Client: The target is the Ribonuclease P protein component from Prevotellaceae. Its site mixes exposed hydrophobic side chains with lysines and arginines. How does an antibody Fv cover the greasy patches while accommodating so much positive charge?

Target: MTERSINNLYTLRKSERTCSKIAIDNLFKGGHSRSLSAFPIRVVYLVSDTPQQEQCQIMVSVPKKCFKRAVKRNRVKRQIREAYRLNKAIVTEQMKKHEGKYLTMAFIWLDAELHDTDEIKSKMINLLGRISERL

Starting Fv: VH: QVQLVQSGAEVKKPGASVKVSCKASGYKFADHEENWVRQAPGQGLEWMGWILEMIDITDYAQKVQGRVTMTADTSTSTAYMDLRSLRSDDTAVYYCARRVFGDPDDSEYVWGQGTTVTVSS VL: DIVMTQTPLSLSVTPGQPASISCKSSQSYLEFDGSYDLYWYLQKPGQPPQLLIYEGNKTASGVPDRFSGSGSGTDFTLKISRVEAEDVGIYYCMQRFTPPYTFGQGTKVEIK

Predicted starting complex, target first:
Amino acid sequence: MTERSINNLYTLRKSERTCSKIAIDNLFKGGHSRSLSAFPIRVVYLVSDTPQQEQCQIMVSVPKKCFKRAVKRNRVKRQIREAYRLNKAIVTEQMKKHEGKYLTMAFIWLDAELHDTDEIKSKMINLLGRISERL
Amino acid sequence: QVQLVQSGAEVKKPGASVKVSCKASGYKFADHEENWVRQAPGQGLEWMGWILEMIDITDYAQKVQGRVTMTADTSTSTAYMDLRSLRSDDTAVYYCARRVFGDPDDSEYVWGQGTTVTVSS
Amino acid sequence: DIVMTQTPLSLSVTPGQPASISCKSSQSYLEFDGSYDLYWYLQKPGQPPQLLIYEGNKTASGVPDRFSGSGSGTDFTLKISRVEAEDVGIYYCMQRFTPPYTFGQGTKVEIK
Repeated sequence: MTERSINNLYTLRKSERTCSKIAIDNLFKGGHSRSLSAFPIRVVYLVSDTPQQEQCQIMVSVPKKCFKRAVKRNRVKRQIREAYRLNKAIVTEQMKKHEGKYLTMAFIWLDAELHDTDEIKSKMINLLGRISERL
Repeated sequence: QVQLVQSGAEVKKPGASVKVSCKASGYKFADHEENWVRQAPGQGLEWMGWILEMIDITDYAQKVQGRVTMTADTSTSTAYMDLRSLRSDDTAVYYCARRVFGDPDDSEYVWGQGTTVTVSS
Repeated sequence: DIVMTQTPLSLSVTPGQPASISCKSSQSYLEFDGSYDLYWYLQKPGQPPQLLIYEGNKTASGVPDRFSGSGSGTDFTLKISRVEAEDVGIYYCMQRFTPPYTFGQGTKVEIK
């Protein structure tokens, strides 16, 4: 395994994050998404035939209803993205078995309180594992 | 245990609006899919739409598109369905229903008791 | 819109006997995880609907094991192995294959 290959396992590129309105509409309004919860995080995910630059993409939503201050919302987004970056292989390796299929995931924060990074990491691993079992 | 309590019966004239509330209690985990379903007298069930309350994303049935607004107030655990430009064929019992996802995998559907809306001249 | 067709529309059953209700959809969607998003509800007189079966064949929490769901494609069946007096009401199938989500017209189950 090359040094570049090792770095790719643990990096989270901009192309692996989605802001596309089309992807958001498909994810929430298409009728084929699945949803799982591990409080304080909910994931909504969709496997589709719609090509995207990366086979797996995420978005992270921390609603203003949870935190009015952007610094808190951005802290939670970083915690979730870091947990995904370190553990994305759980779903990306499984998706390699499905050529022509693409996975989009939205992680939605549910609480008005901050949580420890280790707890968020544990919840993310739980959610990613449960997604992987259904892939 | 989540319980849903809806607002009381309403009698309206054609052209008016109605706003039905649905208050959740026993709710410990946040984001829910709030569905609204109605049942005309002697008829079956008709899905009207849903809202994801934490991110204010909605989807409405085409038949009511343009006349309905679904909202939620997280601070009071209350969802609302506002139906405008009422017609006599909007006479129905209106139900809210929540799809609750447990940790780890419980899926629970909880229904309110129903709100009778009568539209007559 | 997906049309859900239930048969029969009315069913009169002797207590202790089995019952079977068919639900056919005009189209369906097999989810990536191998499930069908088809649901069965019971609406007892004067009550809101209660969930019996989800994802075509999975029994909801607290529902007696005499209820079972089966089917694939566009053909789905609810079975009650032994009908009891408390099972009286109107049974609806509902699809969540594609919005708008739609219900069958209902099957009224009565005791003879």

Consultant: The structures and binding effects here are predicted, not measured. H: and L: mark heavy and light chain residues, target residues have no prefix, and numbering is sequential along each chain. Each variant is built on and compared with the best design so far, the reference.

Client: What do H:G102E and H:D105Q do?

Consultant: H:Gly102 grazes Arg130, and H:Asp105 grazes Arg134. Predicted affinity is about unchanged. The glutamate only brushes Ser37 and the glutamine has no steady partner, although H:Asp103 gains a salt bridge to Arg130. Neither edit is kept.

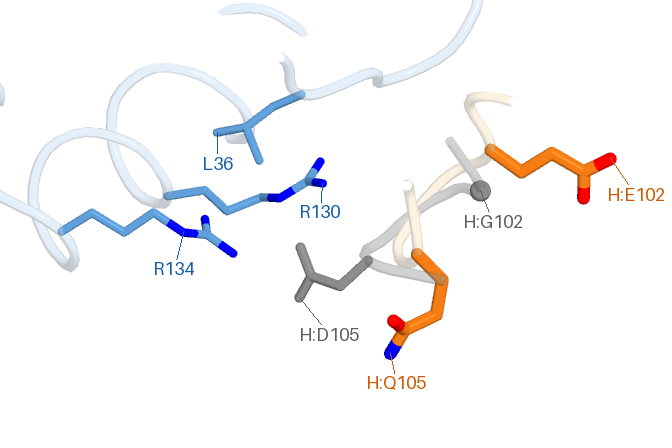
H:G102E and H:D105Q near Leu36, Arg130 and Arg134, with old side chains gray, new ones orange and target residues blue. These views use one predicted model apiece and draw its polar contacts as dashes; the description keeps to bonds found in a majority of the models.

Client: And H:E33W with H:L52P?

Consultant: H:Glu33 skims Arg42, while H:Leu52 rests against Phe28. Predicted binding is far weaker. No reliable pose emerges to explain why, though proline could distort CDR-H2 and tryptophan could crowd it.

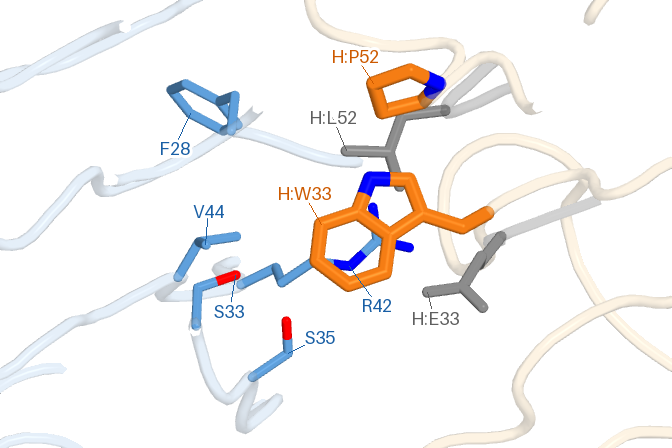
H:E33W and H:L52P near Phe28 and Arg42.

Client: What about H:I57L and L:E31G?

Consultant: H:Ile57 contacts Phe28; L:Glu31 hydrogen-bonds to His32 and lies against Arg34. The pair is expected to hurt. Leucine reaches Phe28 and Lys29, but glycine gives up the hydrogen bond and H:Leu55's position, still isoleucine, loses Ile108. Either loss could matter.

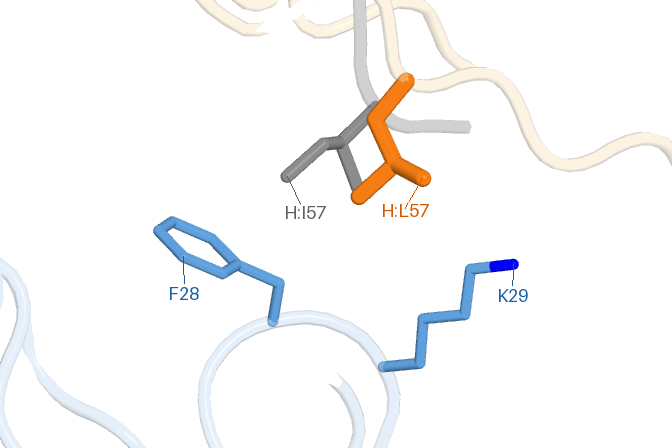
H:I57L beside Phe28 and Lys29.

Client: How do H:M54L and L:D37R fare?

Consultant: H:Met54 sits on Pro63, and L:Asp37 forms a salt bridge with Arg34. Predicted affinity increases, making this the reference. Leucine keeps Pro63, while arginine hydrogen-bonds to the Gly31 and Ser33 backbone and leans on His32. Its long reach to that loop may outweigh repulsion from Arg34, though neither edit is isolated.

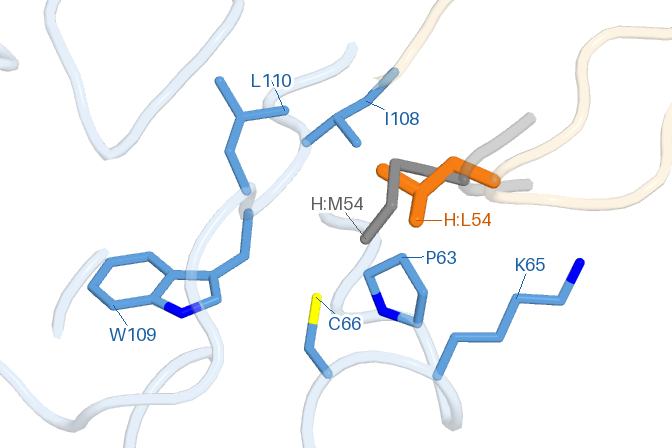
H:M54L near Pro63, Lys65 and Leu110.

Client: What follows from L:Y29L and L:S35N?

Consultant: L:Tyr29 lies against His32, and L:Ser35 hydrogen-bonds to Arg34. Predicted affinity decreases sharply. Both interactions disappear, and L:Arg37 loses Gly31 and His32, suggesting that these CDR-L1 contacts support one another.

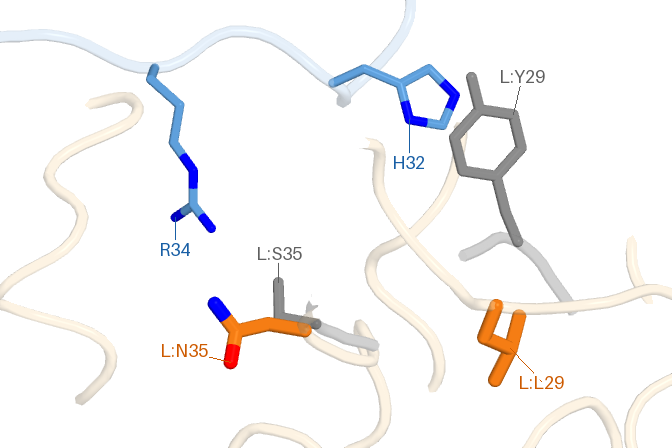
L:S35N and L:Y29L beside His32 and Arg34.

Client: And H:W50V with L:R37S?

Consultant: H:Trp50 covers Phe28, while L:Arg37 holds the Gly31 to Ser33 loop. The combination is computed to be unfavorable. Valine makes no steady contact and serine merely brushes Arg34; both are probably too short.

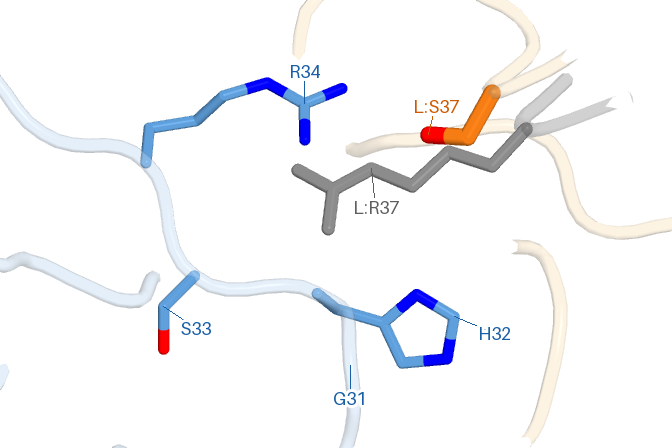
L:R37S near Gly31, His32, Ser33 and Arg34.

Client: Suppose L:Y29L comes with H:V100P?

Consultant: L:Tyr29 contacts His32, whereas H:Val100 hardly reaches Arg42. Predicted binding is weaker. Proline stays peripheral and H:Phe101 gains a backbone hydrogen bond to Arg42, but leucine again loses His32, which may prefer a flat ring.

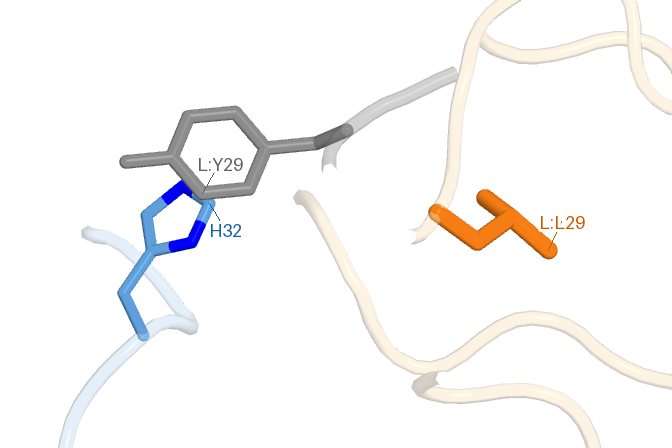
L:Y29L beside His32.

Client: What of H:W50Y and L:F97S?

Consultant: H:Trp50 meets Phe28, and the L:Phe97 backbone hydrogen-bonds to His32. Predicted affinity decreases. Serine preserves that bond, while tyrosine trades packing for a hydrogen bond to the Phe28 backbone, perhaps a poor exchange for hydrophobic burial.

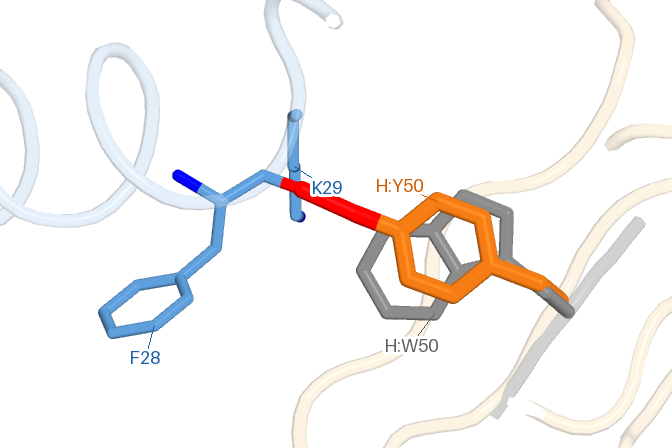
H:W50Y beside Phe28 and Lys29.

Client: How about H:F101Y with L:R37I?

Consultant: In the reference, H:Phe101 nestles against Phe28 and Val44, its backbone bonding to Ser35; L:Arg37 grips the His32 loop. These edits are expected to hurt. The pose shifts, with tyrosine against Ser35, Ser37 and Arg42 and isoleucine just grazing Arg34. Losing either original anchor could explain it.

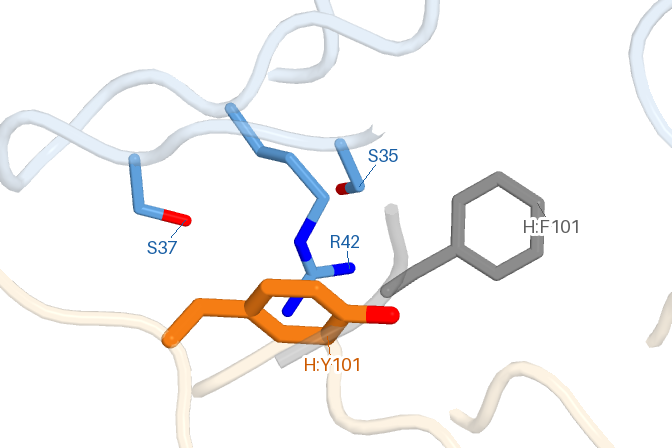
H:F101Y near Ser35, Ser37 and Arg42, with the old binder overlaid on the new pose.

Client: And H:F101Y with L:S35M?

Consultant: H:Phe101 starts on Phe28 and Val44, and L:Ser35 bonds to Arg34. Predicted binding is weaker here too. Tyrosine settles against Arg42, and methionine loses serine's hydrogen bond. Both tyrosine variants leave the hydrophobic patch, suggesting that a hydroxyl suits it poorly.

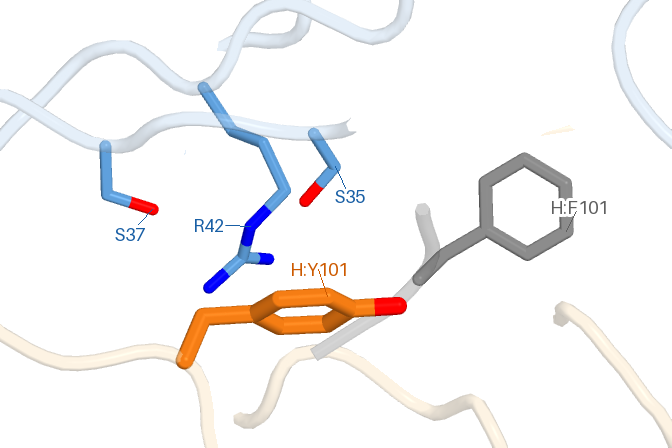
H:F101Y with Ser35, Ser37 and Arg42, the old binder superposed on the new pose.

Client: What happens with H:P104N and L:F32D?

Consultant: H:Pro104 skims Arg34, and L:Phe32 covers Val47 and Leu135. Predicted affinity stays about level, so the reference stands. Asparagine hydrogen-bonds to Arg130 and Arg134, possibly offsetting the packing that aspartate gives up.

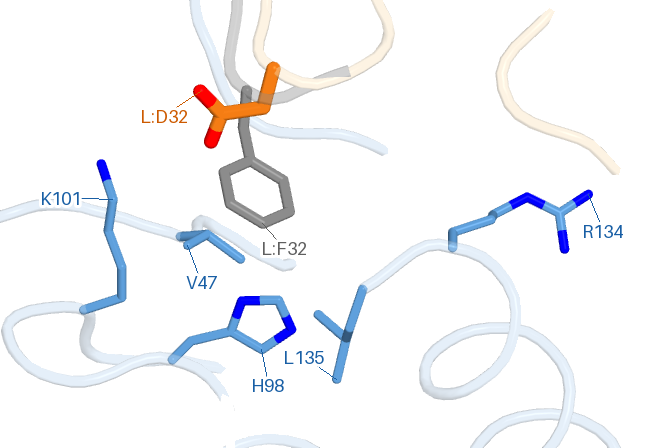
L:F32D near Val47, His98 and Leu135.

Client: And H:I55L with H:G102N?

Consultant: H:Ile55 touches Phe28 and Ile108, while H:Gly102 pairs backbone to backbone with Ser35. Predicted binding is stronger, and this becomes the reference. Those contacts persist; asparagine adds hydrogen bonds to Ser33 and packing against Ser33 and Arg34, and H:Asp105 gains a salt bridge to Arg130. The richer polar network plausibly helps, though leucine may also fit better.

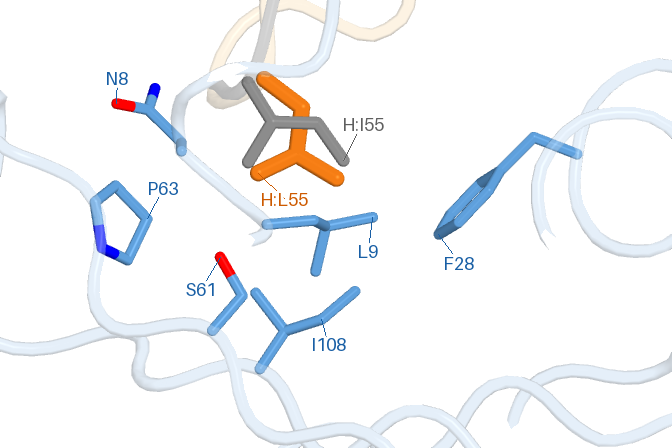
H:I55L near Phe28, Pro63 and Ile108.

Client: What do L:F97L and L:P99E do?

Consultant: L:Phe97 now only brushes His32, and L:Pro99 grazes Lys29 and Gly30. The pair is computed to be strongly unfavorable. No trustworthy pose results, so contacts offer no explanation; the original residues may shape CDR-L3.

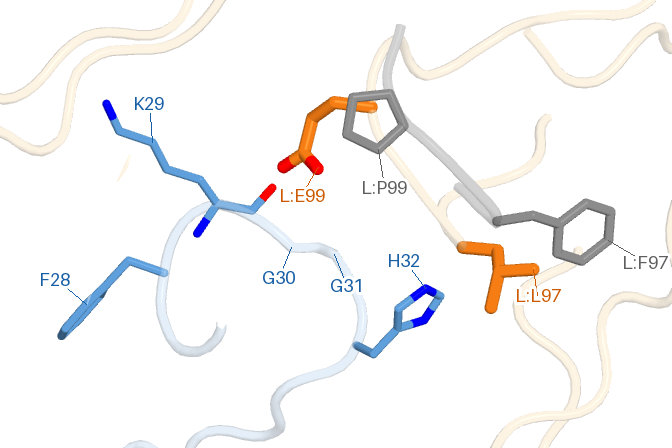
L:P99E and L:F97L near Lys29, Gly30 and His32, with the variant overlaid on the earlier pose.

Client: How about H:L54Q and L:Y29F?

Consultant: H:Leu54 fits against Pro63, Lys65 and Leu110, and L:Tyr29 against His32. Predicted affinity decreases. Phenylalanine retains His32, but glutamine only skims Pro63 and Lys65, so lost hydrophobic packing is the likelier cause.

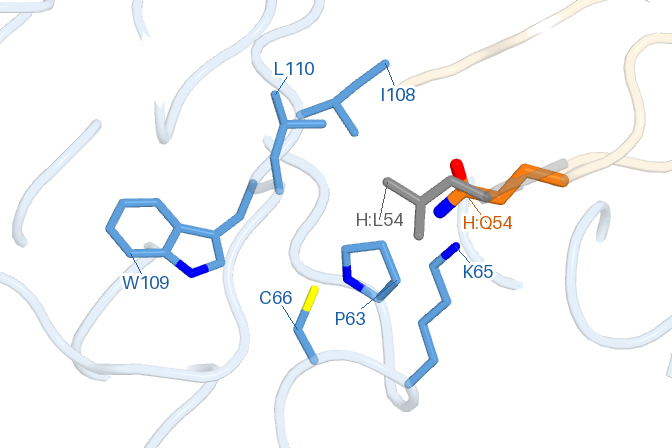
H:L54Q near Pro63, Lys65 and Leu110.

Client: And H:D103S with L:S35Y?

Consultant: H:Asp103 lightly touches Ser35, Leu36, Ser37 and Arg42; L:Ser35 bonds to Arg34. This variant is expected to hurt binding. H:Ser103 has no steady partner, tyrosine loses the Arg34 bond, and H:Phe101 releases Phe28 and Ser35. Tyrosine's bulk may unsettle the interface.

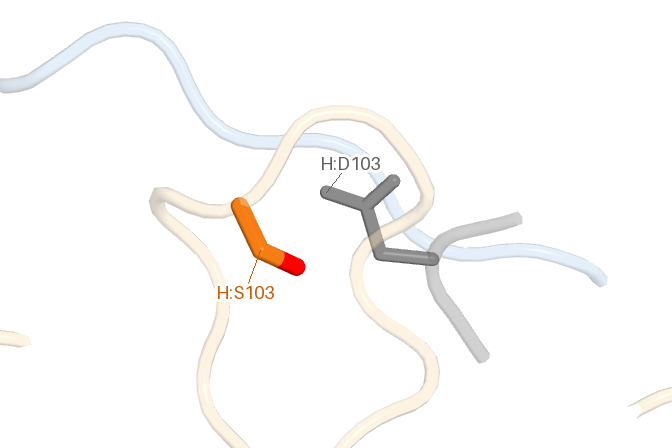
H:D103S, with the old binder overlaid on the new pose.

Client: What if H:D103S accompanies H:E53A?

Consultant: H:Asp103 has those same light contacts, and H:Glu53 bonds to Lys65 through its backbone. Predicted binding is essentially unchanged, and neither edit is kept. Alanine preserves the backbone bond, and serine brushes Arg34 and Ser35. This points toward L:S35Y as the previous variant's liability.

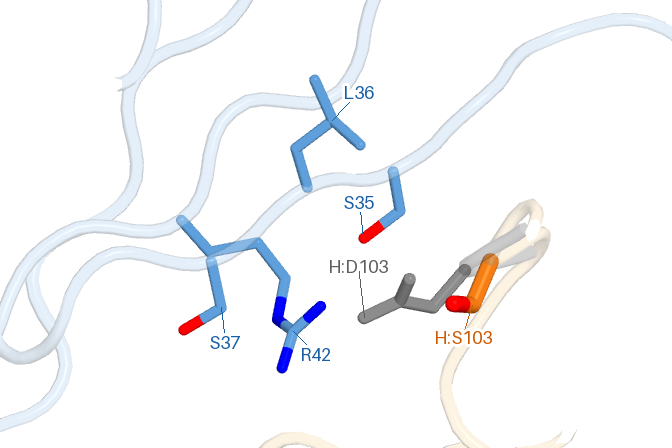
H:D103S near Ser35, Leu36, Ser37 and Arg42.

Client: What about H:P104V with L:F97L?

Consultant: H:Pro104 now rests on Arg34 and Leu36, while L:Phe97 grazes His32. Predicted affinity decreases greatly. Valine has no steady contact, leucine only skims the His32 loop, and H:Phe101 loses Phe28, Ser35 and Val44. Proline may brace CDR-H3, but both variants containing L:F97L fare very poorly, so either edit could be responsible.

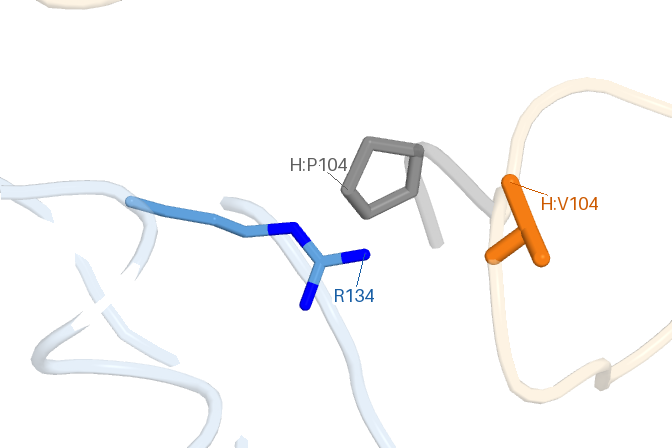
H:P104V near Arg134, with the old binder overlaid on the new pose.

Client: Which design is best overall?

Consultant: The one carrying H:M54L, H:I55L, H:G102N and L:D37R. Its predicted binding is far stronger than the starting design's, and its interface is confidently modelled.

Final Fv: VH: QVQLVQSGAEVKKPGASVKVSCKASGYKFADHEENWVRQAPGQGLEWMGWILELLDITDYAQKVQGRVTMTADTSTSTAYMDLRSLRSDDTAVYYCARRVFNDPDDSEYVWGQGTTVTVSS VL: DIVMTQTPLSLSVTPGQPASISCKSSQSYLEFDGSYRLYWYLQKPGQPPQLLIYEGNKTASGVPDRFSGSGSGTDFTLKISRVEAEDVGIYYCMQRFTPPYTFGQGTKVEIK

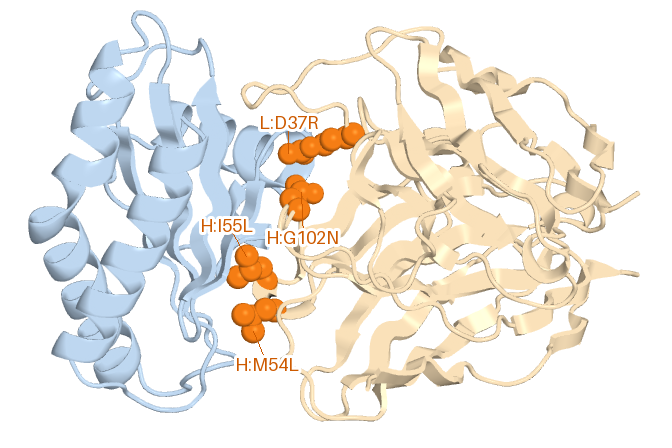
The final complex, with the target pale blue, the binder pale orange and changed side chains as orange spheres.

Client: So what does this target want?

Consultant: The predictions favor hydrophobic cover for Phe28 from H:Trp50, H:Leu52, H:Leu55, H:Ile57 and H:Phe101, with H:Leu54 beside Pro63. Along Gly31 to Ser35, they favor an aromatic ring at L:Tyr29 and hydrogen bonds from L:Glu31, a small L:Ser35, a long L:Arg37 and H:Asn102. The carboxylates of H:Asp56, H:Asp105 and L:Asp33 meet basic residues, yet L:Arg37 suggests that reaching backbone can matter more than matching charge.

Because the edits come in pairs, individual preferences remain inferences. Still, the predictions argue against making the hydrophobic contacts around Phe28 and Pro63 polar, shortening side chains that reach the His32 loop, enlarging L:Ser35, or disturbing CDR-L3 just because its contacts look slight.